Side-chain mutations in a minibinder against a TfoX N-terminal domain protein

The target is a TfoX N-terminal domain-containing protein from Planctomycetaceae.

Target sequence: MPYSQSLAGRTRDLLAGRRDIEEKRMFGGIVFLLNGNMLVGIWKDSIIARLGAEEAEAALQEPDVGPFDITGKPMKNWVLVGPDGVDTDEQLRSWIDRAERFVWTLPAK

Starting binder sequence: ESEFKAFIESLTKEEAFDWFLFAAAQALKALKNGEEDAEENLLEAYEFGKEFYSKQLSDEKLAEEIEKVSDNLEKYLKAFEKMEKIAKKRLQ

Backbone model:
Amino acid sequence: MPYSQSLAGRTRDLLAGRRDIEEKRMFGGIVFLLNGNMLVGIWKDSIIARLGAEEAEAALQEPDVGPFDITGKPMKNWVLVGPDGVDTDEQLRSWIDRAERFVWTLPAK
Amino acid sequence: ESEFKAFIESLTKEEAFDWFLFAAAQALKALKNGEEDAEENLLEAYEFGKEFYSKQLSDEKLAEEIEKVSDNLEKYLKAFEKMEKIAKKRLQ
């Protein structure tokens, strides 16, 4: 299956009640947008987190984090966080918060 | 109205192209595997491409860009599998 329904549901629950958050089904997965800017995505058993270049580089040094690399070139602002990196709601919330710090620097859409 | 407009506008041009390649590869994989949602995934890739290329490409040219991804399907799938393995290894 293209994405974990459980991980998507957990993410949706953590963002529940947020008027600035929009959930969309895209590309066999789920993406969450903050004021029109992609924040996180759910793909297979992992999340795609938009951290910005500096924080993404730092995150790659952590366990459970790999580059988001579609064509053999890593996307600088993005990381892929595996299931053990989002096993608890506290871990998942932490990645969402880190993504929010970058995405809030972007113009609203 | 395109549901992809806000998403694409939030990306650099290079990121938008990479996301288009991702969408096309998922759709083509679903088609080759006979998956139930293959037609939906293909429509999503087409609509994403229309929004990304919007005022720049005709439908004929857009179909050509999608076909280029089709010619490289195995390459993109192998890249995805490699990236998943690297991420999982770093989890251990």

All structures and effects on binding described here are computed predictions, not measurements.

1. With leucine in place of the binder's Ser10, the variant is inferior by the score, and the starting design remains the parent sequence. In helix 1, serine lies against the target's Asn37 and makes a backbone hydrogen bond to its Arg50. Leucine may suit these polar neighbours poorly, but the variant yields no reliable pose to confirm this.

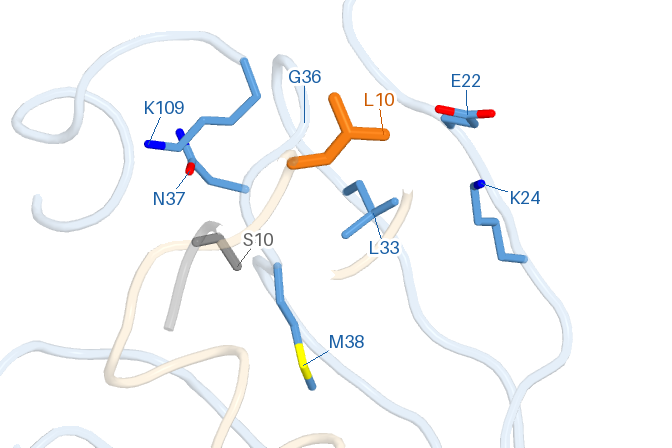
Leucine (orange) in place of Ser10 (gray), overlaid on the parent's pose near target Asn37 and Met38 (blue). In every panel, a dashed line is a polar contact in that particular model; a bond that most other predictions lack is treated as absent in the text.

2. Methionine in place of Phe48, with phenylalanine in place of Arg90, leaves the score about level, and neither is kept. Methionine preserves the contact from helix 3 to the target's Phe27, suggesting that a ring is not essential here. Loop position 90 has no lasting contact in either form.

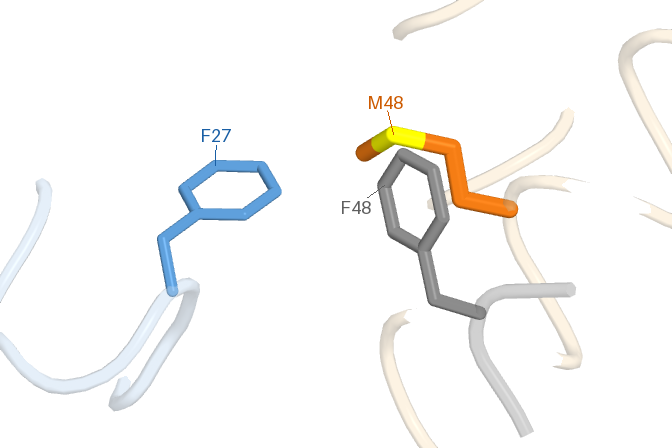
Methionine in place of Phe48, beside target Phe27.

3. With glycine in place of Glu3 and lysine in place of Glu15, the modelled interaction gets weaker. Glu3 had made a backbone hydrogen bond to the target's Lys24, while Glu15, in helix 2, paired with its Arg50. Charge reversal beside that arginine is a plausible cause, but the mutations come together and no dependable pose emerges.

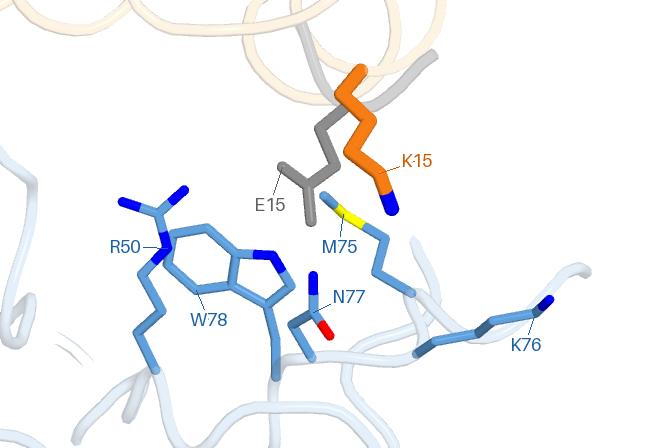
Lysine in place of Glu15, overlaid on the parent's pose near target Arg50, Asn77 and Trp78.

4. Asparagine in place of Glu44 makes little difference to the score and is not adopted. The shorter side chain in helix 3 loses a hydrogen bond to the backbone of the target's Phe27, so that bond appears dispensable in this parent sequence.

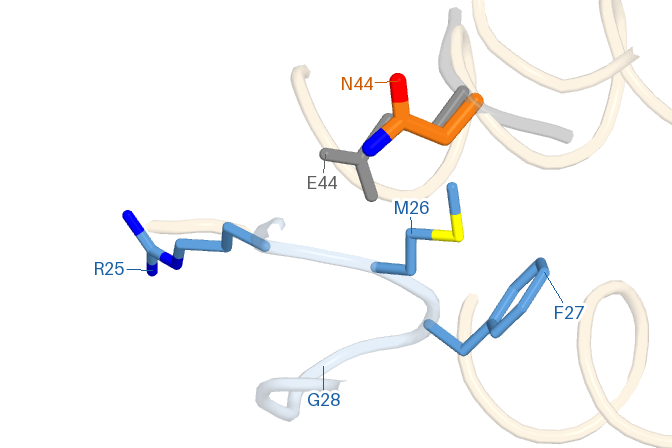
Asparagine in place of Glu44, near target Met26 and Phe27.

5. A variant with glutamate in place of Asp37 and histidine in place of Lys88 roughly matches the parent sequence, which is retained. Both are loop positions. Either acid forms a salt bridge with the target's Arg25, and neither residue at 88 engages the target steadily.

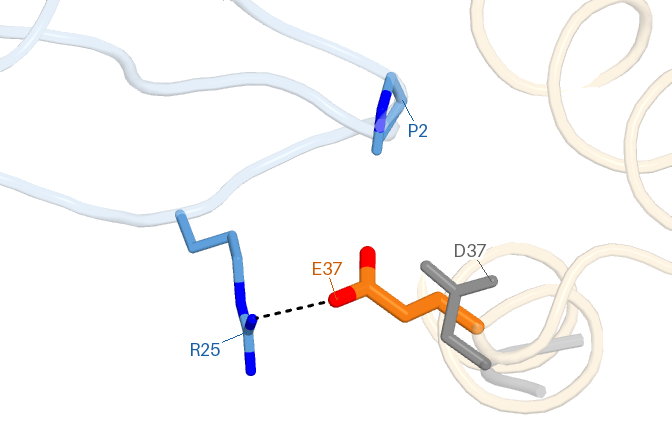
Glutamate in place of Asp37, near target Pro2 and Arg25.

6. Isoleucine in place of Phe7, with aspartate in place of Ser10, is superior by the score and gives a new parent sequence. On the target, isoleucine still touches Met26 and Met38 but exchanges Phe27 for Leu33. Aspartate adds a salt bridge to the target's Arg50 and a hydrogen bond to its Met38 backbone. Both the hydrophobic fit and the complementary charge may help, and their contributions cannot be separated.

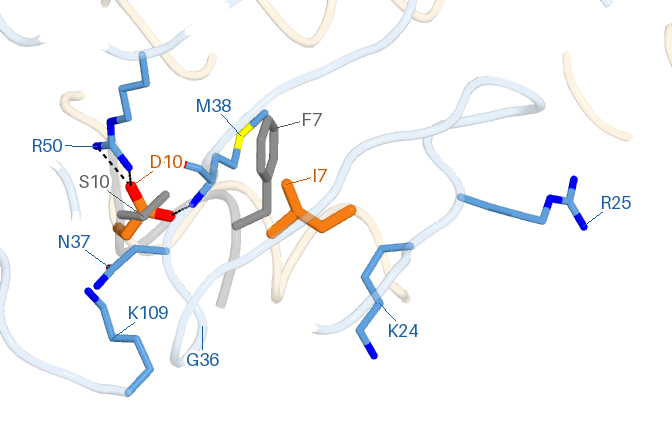
Isoleucine in place of Phe7 and aspartate in place of Ser10, near target Asn37, Met38 and Arg50.

7. Tyrosine in place of Ile7 weakens the modelled interaction. The binder shifts, and the side chain leaves the target's Met38 for Lys24 while keeping Met26 and Leu33. A larger ring with a polar tip probably fits this hydrophobic patch less well.

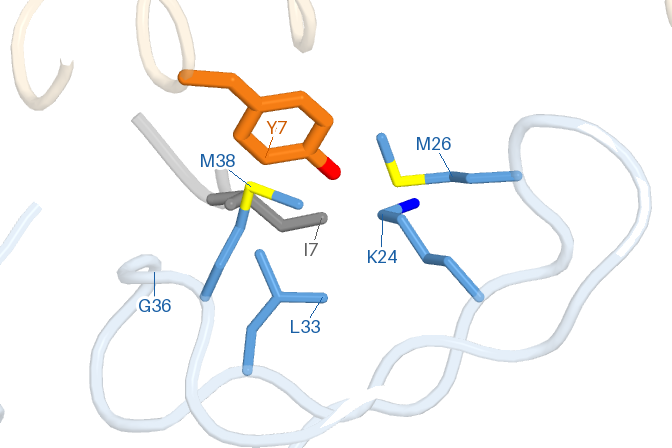
Tyrosine in place of Ile7, with the parent overlaid on the new pose, near target Lys24, Met26 and Met38.

8. Tyrosine in place of Phe22 is far inferior by the score. From helix 2, phenylalanine rests against the target's Trp43, Ile48 and Phe68, whereas the variant cannot be placed with confidence. Since only a hydroxyl is added, the likely cost is crowding or burying a polar group among hydrophobic residues.

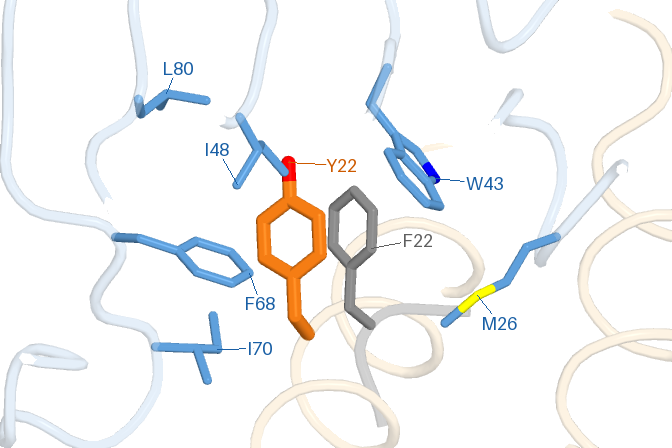
Tyrosine in place of Phe22, among target Trp43, Ile48 and Phe68.

9. With methionine in place of Glu15, the modelled interaction gets much weaker. Glutamate touches the target's Met75 and hydrogen-bonds to its Asn77 and Trp78. Methionine has similar reach but no carboxylate to accept those bonds, which may explain why no reliable pose is found.

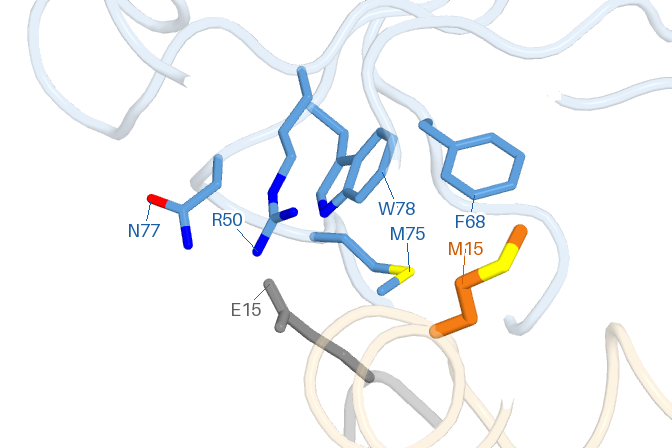
Methionine in place of Glu15, near target Met75, Asn77 and Trp78.

10. Leucine in place of Ile7, together with threonine in place of Leu21, proves inferior by the score. Leucine trades the target's Leu33 for Phe27, and threonine, in helix 2, settles against its Thr71, previously only grazed. The binder moves and its Phe22 loses the target's Ile48, a disturbance that either mutation could cause.

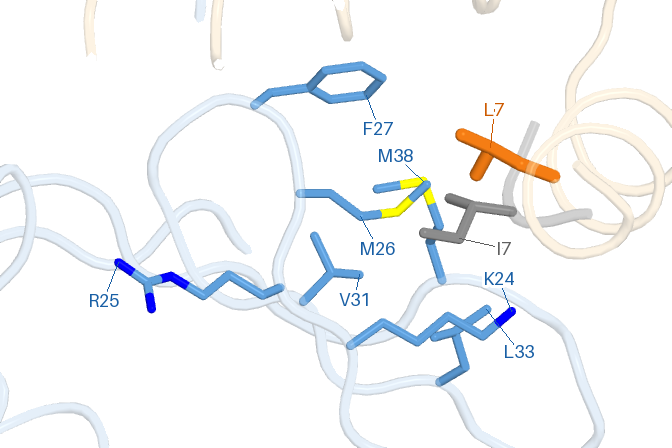
Leucine in place of Ile7, near target Met26, Phe27, Leu33 and Met38.

11. Glutamate in place of Phe4 greatly weakens the modelled interaction. The ring in helix 1 had covered the target's Met26 and Phe27, and the variant has no trustworthy pose. A charged group is presumably a poor partner for this nonpolar surface.

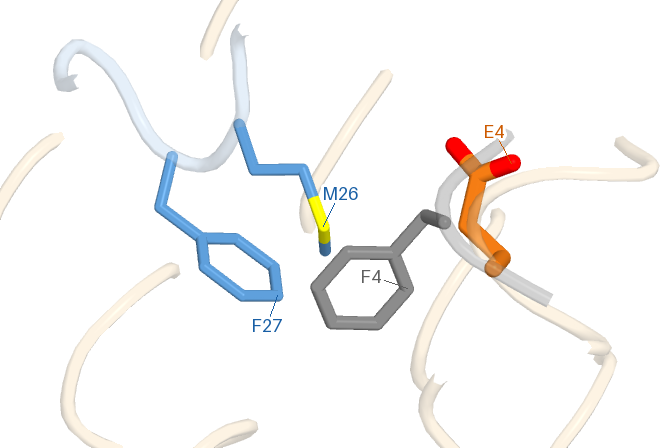
Glutamate in place of Phe4, beside target Met26 and Phe27.

12. With isoleucine in place of Ser70, the modelled interaction gets stronger, and the mutation is carried forward. Neither residue at this helix 4 position contacts the target steadily. The pose shifts, so that the binder's Trp19 gains the target's Trp43 and its Phe22 loses the target's Ile48, but the contacts do not directly explain the gain.

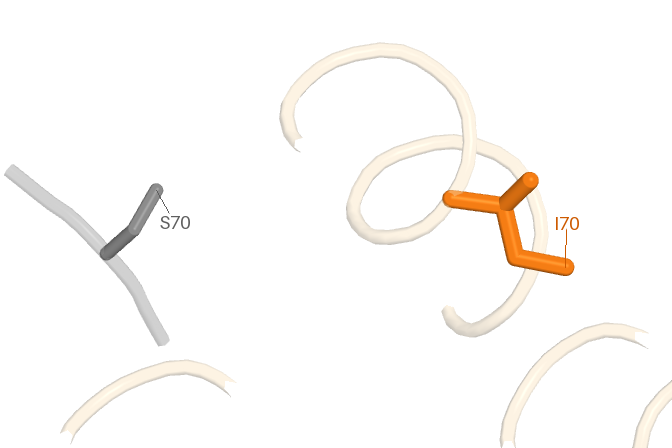
Isoleucine in place of Ser70, with the parent overlaid on the new pose and no target residue near enough to draw.

13. Tyrosine in place of Glu3 gives a variant that is inferior by the score. This loop residue now lies against the target's Lys24 and hydrogen-bonds to it, where glutamate formed a salt bridge. The charge pairing seems to be worth more than the added surface.

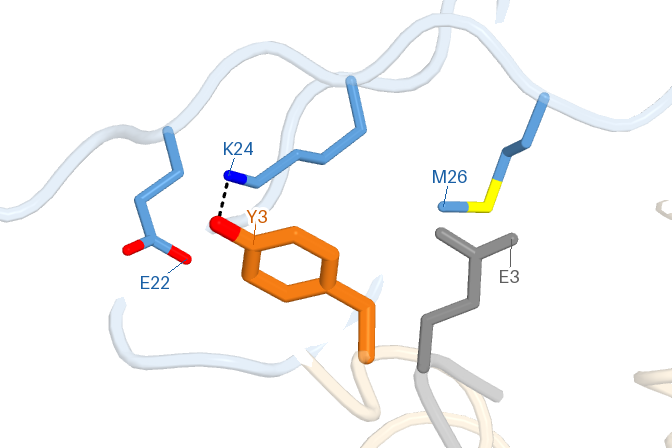
Tyrosine in place of Glu3, near target Lys24.

14. Methionine in place of Trp19 is far inferior by the score. From helix 2, tryptophan reaches the target's Phe27, Met38, Trp43, Ile48, Phe68, Met75 and Trp78, of which methionine keeps only Phe27. Hydrophobicity without the broad indole ring appears insufficient, despite new salt bridges from the binder's Glu14 and Asp18 to the target's Lys73.

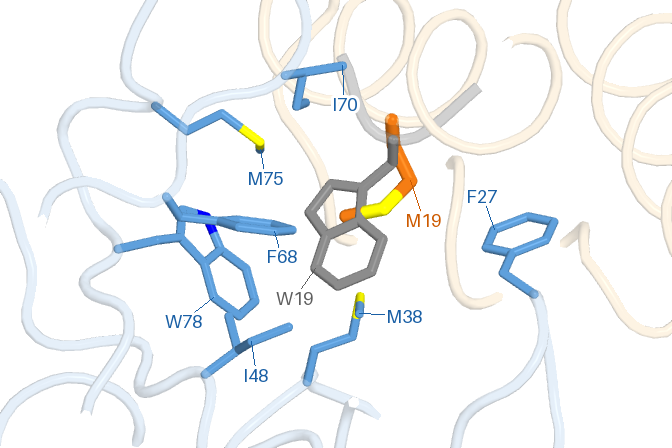
Methionine in place of Trp19, among target Phe27, Met38, Phe68 and Trp78.

15. Arginine in place of Glu35 and threonine in place of Glu44 together weaken the modelled interaction. The loop arginine meets the target's Pro2, but threonine gives up contact with its Met26 and Phe27, and the binder's Phe4 also loses Phe27. Because asparagine was tolerated at 44 earlier, the loss of Glu44 cannot simply be blamed.

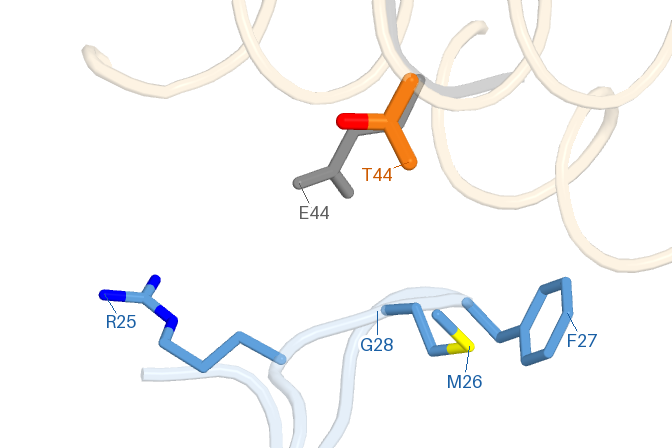
Threonine in place of Glu44, near target Met26 and Phe27.

16. Histidine in place of Asp18 is superior by the score and joins the parent sequence. Aspartate, in helix 2, touched only the target's Met75. Histidine also lies along the target's Phe68, Asp69 and Ile70, hydrogen-bonding to the backbone of Phe68 and Ile70. Its ring probably suits this loop by offering both packing and polar bonds, without a negative charge near Asp69.

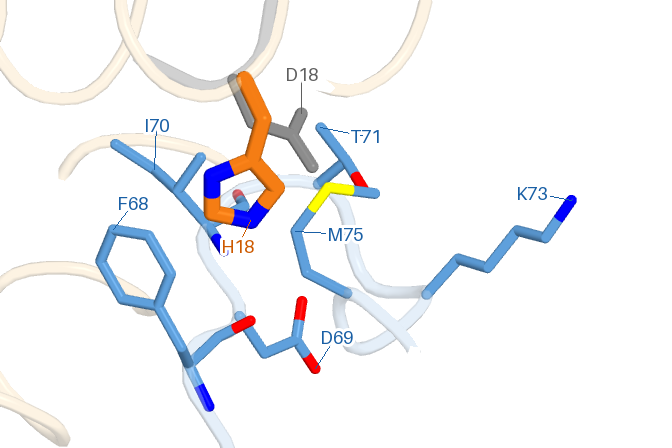
Histidine in place of Asp18, beside target Phe68, Asp69, Ile70 and Met75.

17. With methionine in place of Gln26, the modelled interaction gets weaker. Glutamine, in helix 2, touches the target's Gly28 and hydrogen-bonds to its Trp43, whereas methionine merely leans on Trp43. The binder's His18 also loses its bond to the target's Phe68, so the lost polar contacts probably outweigh the new packing.

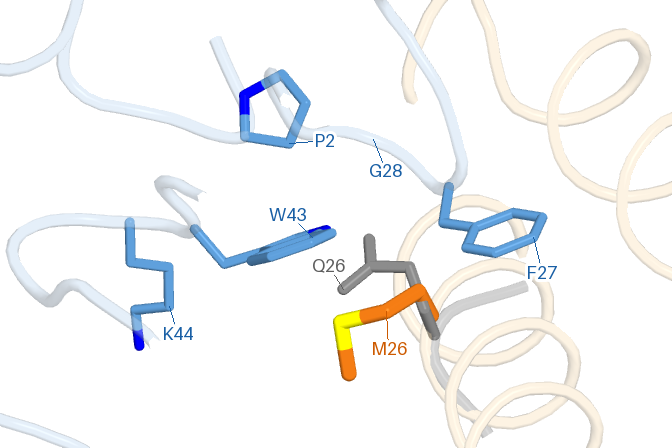
Methionine in place of Gln26, near target Gly28 and Trp43.

18. Leucine in place of Ala79 is far inferior by the score. In helix 4, leucine keeps alanine's contact with the target's Ile70 and adds Thr71. However, the binder loses the His18 bond to target Phe68, the Gln26 contact with target Gly28 and the Glu40 salt bridge to target Arg25. The extra bulk may keep it from seating closely.

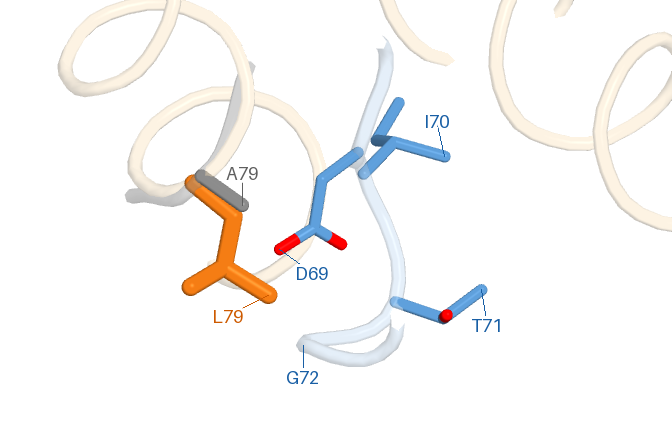
Leucine in place of Ala79, beside target Ile70 and Thr71.

The best design is variant 16, which carries Ile7, Asp10, His18 and Ile70. It is far superior to the start by the score, and its interface is predicted with confidence.

Final binder sequence: ESEFKAIIEDLTKEEAFHWFLFAAAQALKALKNGEEDAEENLLEAYEFGKEFYSKQLSDEKLAEEIEKVIDNLEKYLKAFEKMEKIAKKRLQ

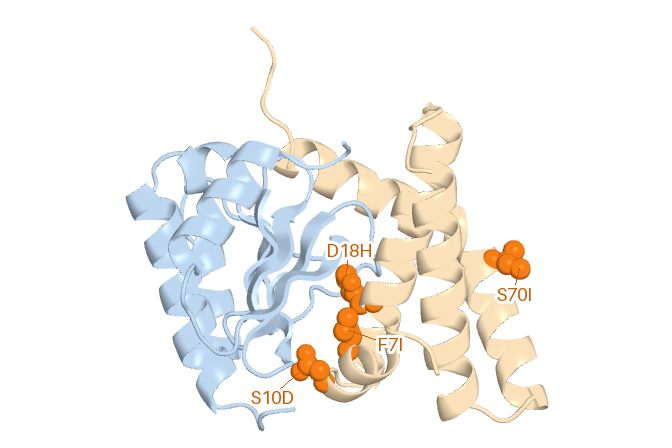
The final complex, with the target pale blue, the binder pale orange and the mutated side chains as orange spheres.

The predictions favor a binder that covers the target's hydrophobic face with aromatic side chains: Phe4 on the target's Met26 and Phe27, Trp19 among its Phe27, Met38, Ile48, Phe68 and Trp78, and Phe22 against its Trp43, Ile48 and Phe68. Isoleucine suits binder position 7, while position 48 appears to accept methionine as well as phenylalanine.

Around this core, they favor matched polar groups. Glu15 bonds to the target's Asn77 and Trp78 and shares its Arg50 with Asp10, which was introduced only alongside Ile7. His18 engages the backbone of the target's Phe68 and Ile70, Gln26 bonds to its Trp43, and glutamate is preferred to tyrosine at position 3, near its Lys24. Isoleucine at binder position 70 helps, apparently indirectly.

The changes to avoid are a charge at position 4, tyrosine at 7 or 22, a smaller side chain at 19, nonpolar replacements at 10, 15 or 26, and added bulk at 79, where alanine seems to leave room for the target's loop.